Target, a bacterial DUF2490 domain-containing protein: MRCVLLLTLLLVCSPNWAQIETSDIDRSFGIWLSAQANYKFNKKWTFSIEKQYRLKDSLTSFDRLLIEIEASYNLLNQFELGLGSRYLWLNDDIGELKEFEHHVRFHLYISHKTRIGSLSLRNRFKYQQQNEIGKSRLYGDYTSRNYRWKSLIKYEIRNWRLDPEIATEFFYHSQLGQLSGLLGFKYRLMLGTRYRISKNRQIKFRLITEKELQIFNPQRNNFVEVKYSFPFKNRYL

Starting binder, a 77-residue minibinder: DKRKKIKKMFKLQIKYHRKFEKQMKKFQKKVKRLLKKAKDNGNPKDEKELEKVMDKFMIKQFKDFLKFMIELRKIAK

The site is a stretch of target strands rich in hydrophobic and aromatic side chains, including I110, L121, F125, Y147, W149, F170 and Y172. Among these sit the polar N123, R145 and S151, and a loop carries L176 through L182. The binder lays two helices across this surface. Residues numbered above 77 are the target's, and lower ones are the binder's unless marked otherwise.

All structures and outcomes here are computed, and none has been confirmed by experiment. Each candidate is built on the best design so far, the incumbent, and compared with it.

With E21L/E51Q, the binder is predicted to bind the target more readily. In helix 1, E21 touches target W17, whereas leucine settles against F170 and F185, a natural setting for a nonpolar side chain. In helix 2, Q51 keeps the glutamate's contact with L176, reaches R145 and hydrogen-bonds to S174. Either change could explain the gain. Both carry forward in the new incumbent.

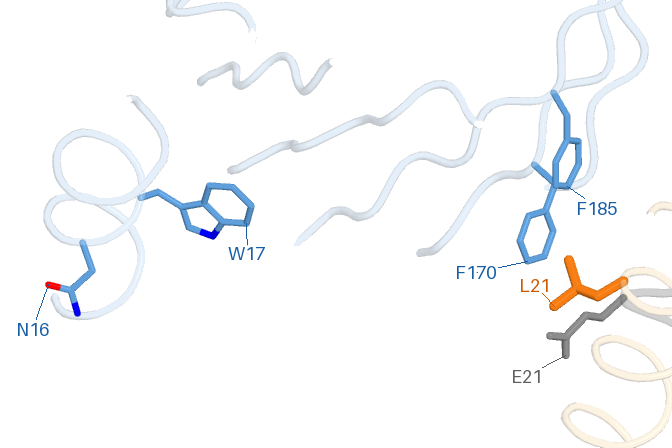
E21L near target N16, W17, F170 and F185, with the old side chain gray, the new one orange and target residues blue. Each close-up shows one of several predicted models, with close polar atoms joined by dashes; a bond that most other predictions lack is treated as absent in the text.

Computationally, the candidate carrying K39M/F68T binds comparably to the incumbent and is not kept. Methionine rests on loop residue L179, which lysine only grazes. Threonine gives up the contacts of F68 with N123 and W149. Either the ring is dispensable or the changes offset each other.

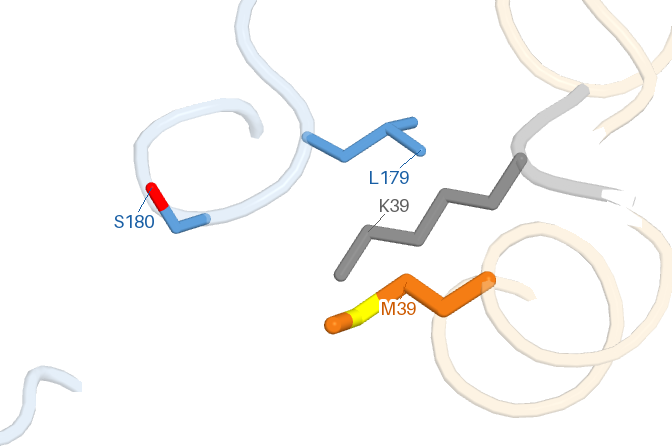
K39M beside target L179 and S180.

With M9N/A38V, the candidate likely ranks below the incumbent as a binder. M9 lies across T114 and L121, and the shorter, polar asparagine retains only L121. Nearby, Q13 loses its hydrogen bond to S151. Position 38 hardly reaches L179 with either side chain, so lost nonpolar cover at position 9 is the likelier cause.

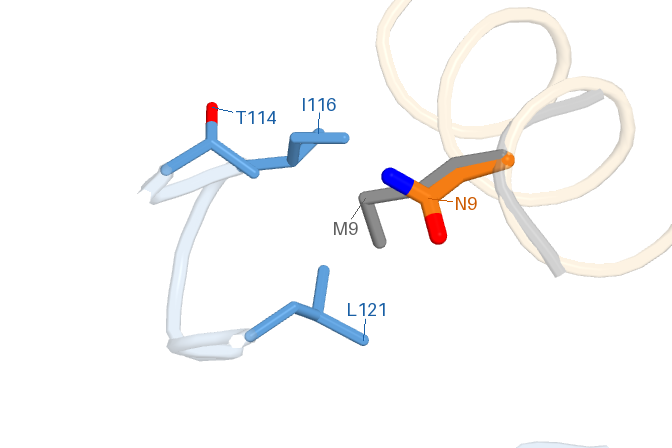
M9N with target T114, I116 and L121.

Predicted binding for Q28N/A76G is essentially unchanged. Asparagine forms a hydrogen bond to Y172, which Q28 only brushes, and position 76 stays at the fringe of T114. The new bond brings no net benefit, and the incumbent stays.

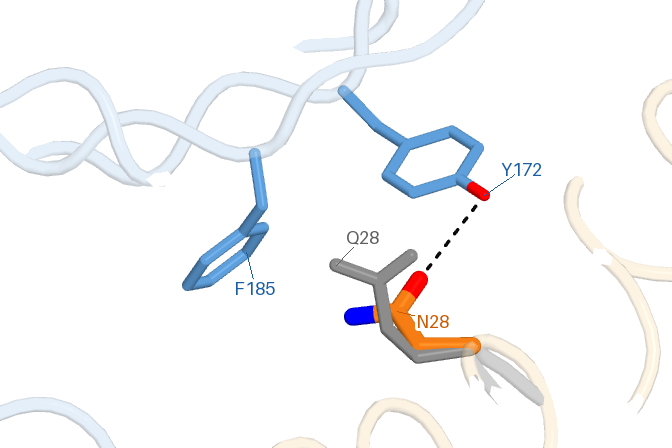
Q28N near target Y172 and F185.

Given E47N/L66A, the candidate is expected to fall far short of the incumbent. E47 hydrogen-bonds to the backbone of G177 and leans on L179, and asparagine keeps only the L179 contact. Alanine at 66 gives up a faint contact with I110. These modest losses do not readily explain so large a drop.

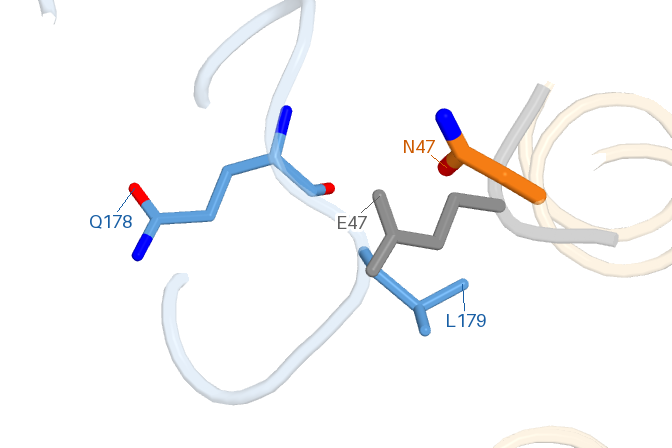
E47N beside target Q178 and L179.

The next change is Q13I/R73A, and the predicted outcome is a steep decline. Q13 rests on L121 and hydrogen-bonds to N123 and S151. Isoleucine cannot make those bonds and scarcely meets the target, while H17 loses its packing against W149 and F170. A73 touches F79 but drops the arginine's hydrogen bond to Q78. Both changes remove polar links, and their shares cannot be separated.

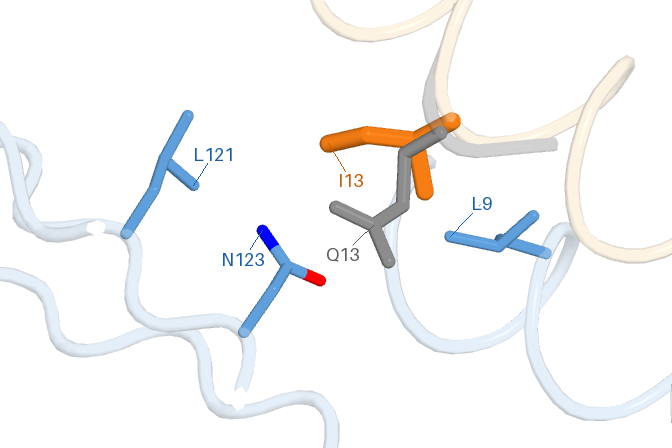
Q13I with target L9, L121 and N123.

With K39E/E47S, the binder is predicted to bind as before. E39 meets S180, while the short serine loses the G177 backbone bond and only skims the loop. That bond therefore seems dispensable, which casts some suspicion on L66A in the earlier E47N/L66A candidate. Neither change is kept.

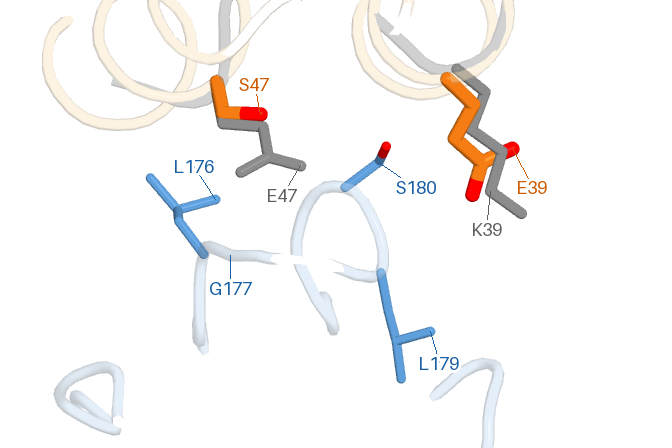
E47S/K39E along target L176, G177, L179 and S180.

In the model, the candidate carrying Q13L/A76G binds about as well as the incumbent, which stays. Leucine forfeits the hydrogen bonds to N123 and S151 but, unlike isoleucine, stays against L121. M9 also picks up I116 and L119, and G76 is again peripheral. Nonpolar packing can apparently stand in for the polar bonds here.

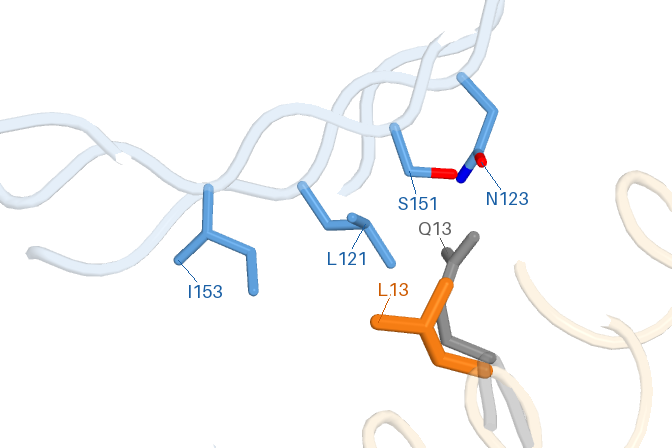
Q13L among target L121, N123, S151 and I153.

With E47S/F62V, the candidate likely ranks as a weaker binder than the incumbent. S47 makes no lasting contact. F62 spans I110 and F125, but the smaller valine reaches only F125. Since E47S is tolerated alongside K39E, the shrunken side chain at 62 is the more probable cause.

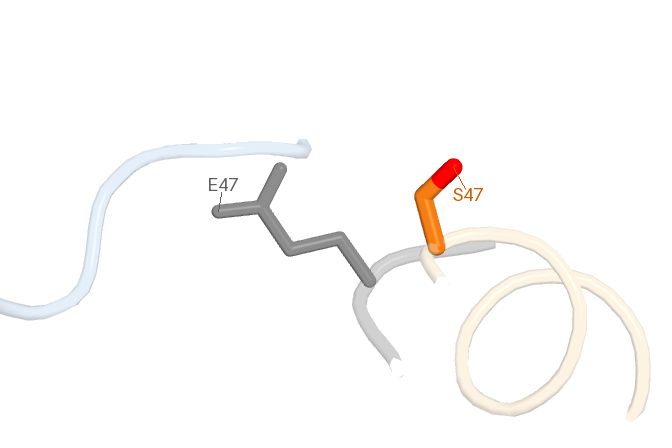
E47S, with no target residue close enough to be drawn.

Modelled binding for Q28I/F62Y is severely impaired. I28 presses on F185, which the glutamine only brushes, while F20 and L21 lose that ring and M24 loses Y172. Tyrosine at 62 holds F125 but not I110. Both helices are affected, so either change may be responsible.

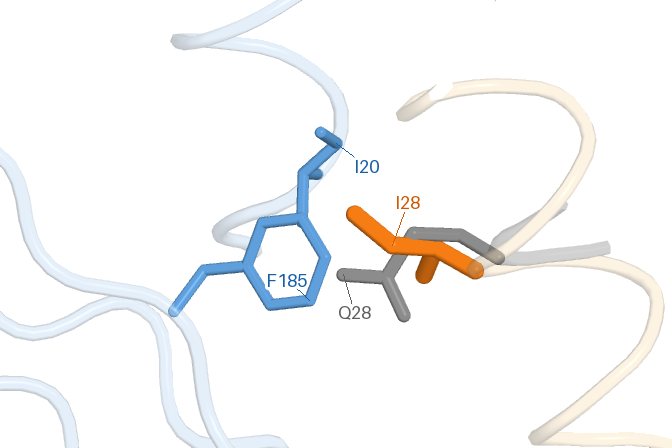
Q28I near target I20 and F185.

Given H17K/F65I, the candidate is expected to equal the incumbent and is not adopted. Lysine's long chain and amine reproduce the histidine's packing against W149 and F170 and its hydrogen bond to S151. I65 keeps F125 and W149 but loses I110, N123 and R124. M69 newly reaches S111 and R124, perhaps compensating.

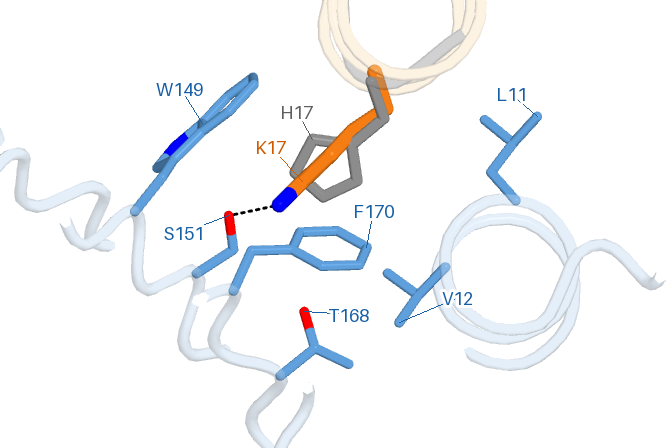
H17K with target L11, V12, W149, S151, T168 and F170.

The binder next receives K5N/F62W, and predicted binding declines sharply. Asparagine all but loses the lysine's contact with I116. Tryptophan still meets I110 and F125, yet H17 comes away from F170, and F20 and L21 from F185. The bulkier ring may shift how the helices sit, though K5N could also contribute.

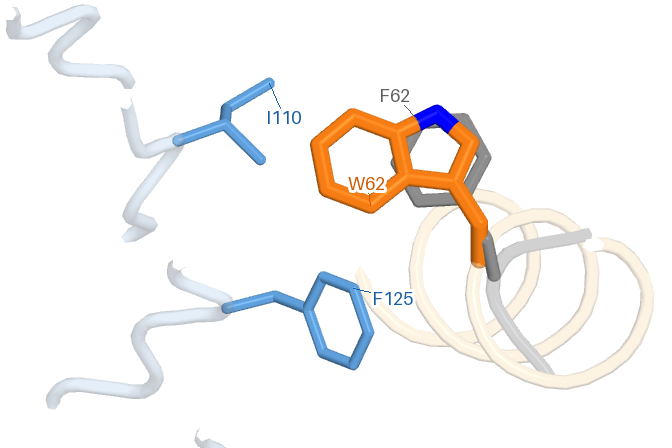
F62W against target I110 and F125.

With F62M/L66M, the binder is predicted to bind less readily. M62 reaches F125 alone, and M66 takes up I110. Although both target residues remain covered, helix 1 again loses contacts with F170 and F185. Flexible methionines may be a poor substitute for a rigid ring bridging the pair.

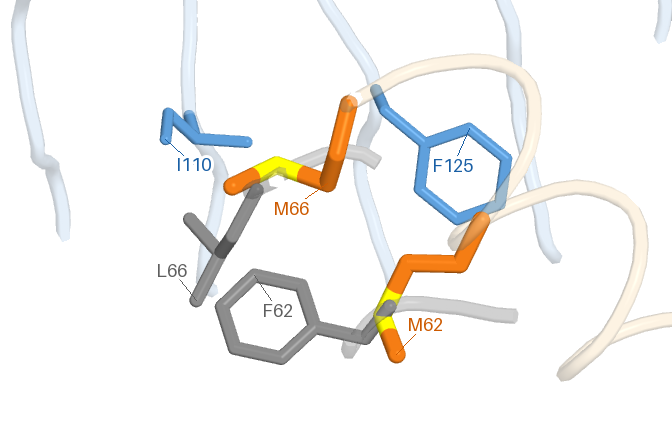
F62M/L66M against target I110 and F125.

Computationally, the candidate carrying Q13V/Y16F binds far worse than the incumbent. Valine loses the bonds to N123 and S151 and only grazes L121. F16 sits more closely on W149 than the tyrosine does, without rescuing the pair. Valine and isoleucine both branch near the backbone, which may suit this helical position less well than the longer reach of glutamine or leucine.

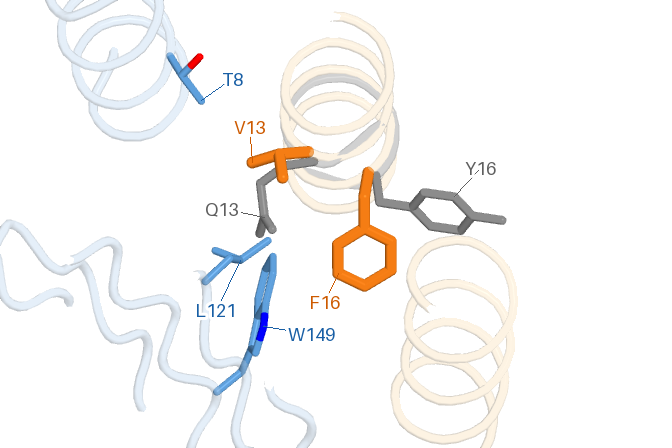
Q13V/Y16F with target T8, L121 and W149.

With E47F/F62Y, the candidate likely ranks alongside the incumbent as a binder and is not kept. F47 trades the G177 bond for packing along Q178, L179 and S180. Here Y62 holds both I110 and F125. Tyrosine can thus be accommodated, which points toward Q28I in the earlier pairing, unless F47 is masking a cost.

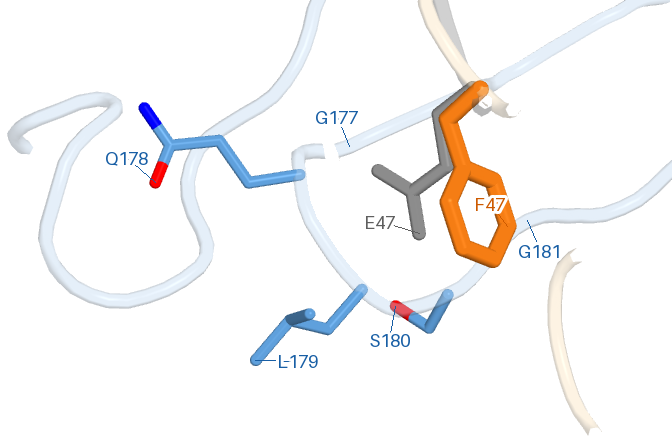
E47F along the target loop from G177 to G181.

Predicted binding for Q28K/D55Q is heavily impaired. Q55 makes no stable contact, losing the aspartate's hydrogen bond to Y147 and removing a negative charge near R145. K28 moves onto F185, and as with I28, F20 and L21 lose that ring and M24 loses Y172. The repeat suggests that these side chains at 28 disturb their neighbors, though D55Q may matter as much.

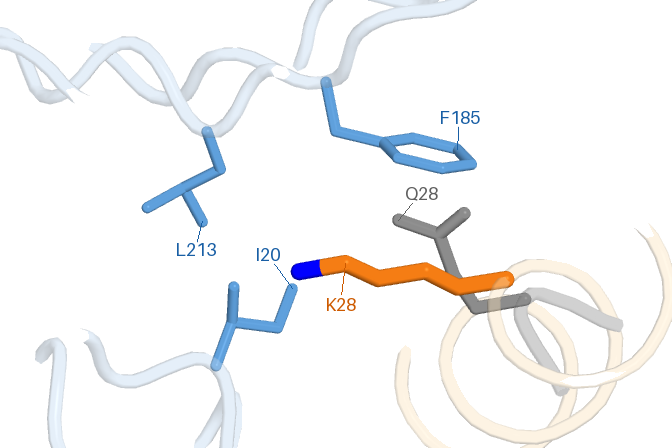
Q28K near target I20, F185 and L213.

Given M24S/E47Q, the candidate is expected to surpass the incumbent. M24 lies against Y172 and F185, whereas the small serine stays on Y172 and hydrogen-bonds to it. Q47 preserves the G177 backbone bond without a charge and rests on L182. F20 now reaches Y172, and M54 adds Y147 and H173, suggesting a closer fit even though L21 leaves F185. Neither change can be credited alone, and both pass into the new incumbent.

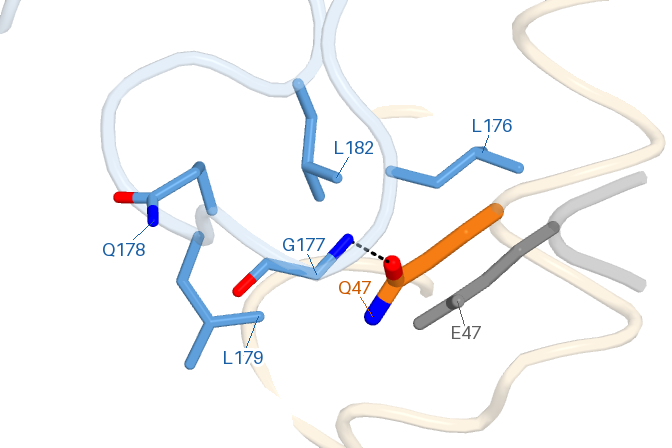
E47Q beside target L176, G177, Q178, L179 and L182.

A further change is M58Y/L66W, and the predicted result is a large decline. M58 fits among F125, Y147 and Y172, while the stiffer tyrosine loses F125. W66 gains a firmer contact with I110, but Q28 loses a hydrogen bond to Y172, and Q47 lets go of G177 and L182. The added bulk plausibly unseats these distant contacts.

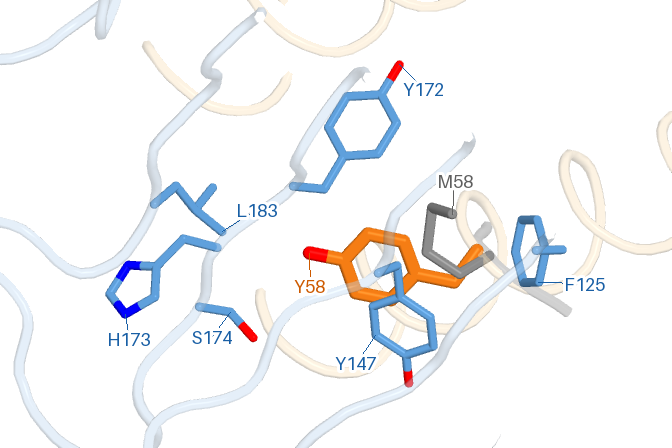
M58Y among target F125, Y147, Y172, H173, S174 and L183.

The best design overall is the starting binder with E21L/M24S/E47Q/E51Q. Its interface is modelled with confidence, and it is predicted to bind better than the start.

Final sequence: DKRKKIKKMFKLQIKYHRKFLKQSKKFQKKVKRLLKKAKDNGNPKDQKELQKVMDKFMIKQFKDFLKFMIELRKIAK

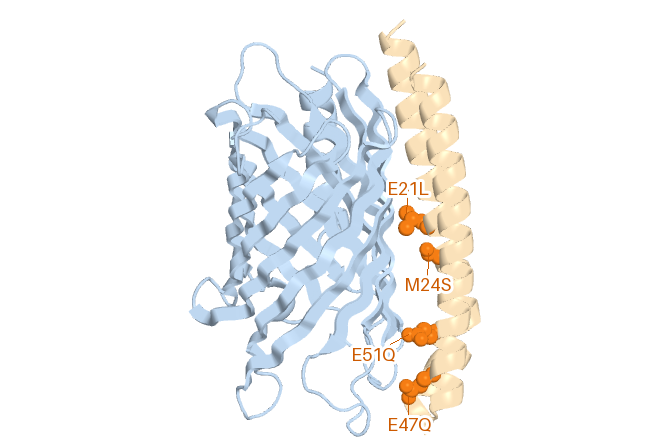
The final complex, with the target pale blue, the binder pale orange and side chains that differ from the start as orange spheres.

For this target, the predictions favor a nonpolar face with well-placed polar links, although every inference rests on paired changes. On helix 1, that means methionine at 9 over T114 and L121, and F20 and L21 against the aromatic patch around F170. Position 13 takes glutamine or leucine, reaching L121, and position 17 takes histidine or lysine, bonding to S151. Y172 is well served by a small serine at 24 and an amide at 28.

On helix 2, the predictions favor flexible methionine at 58 and phenylalanine, or possibly tyrosine, at 62 to span I110 and F125. Toward the loop, D55 pairs with R145 and Y147, Q51 bonds to R145 and S174, and Q47 bonds to the G177 backbone. Positions 39, 47, 65, 68 and 76 show some latitude.

The predictions argue against asparagine at 9, valine or isoleucine at 13, isoleucine or lysine at 28, and replacing D55. They also disfavor valine, methionine or tryptophan at 62, and departures from M58 and L66. A new local contact is not enough, since several candidates gain one and still bind worse in the model.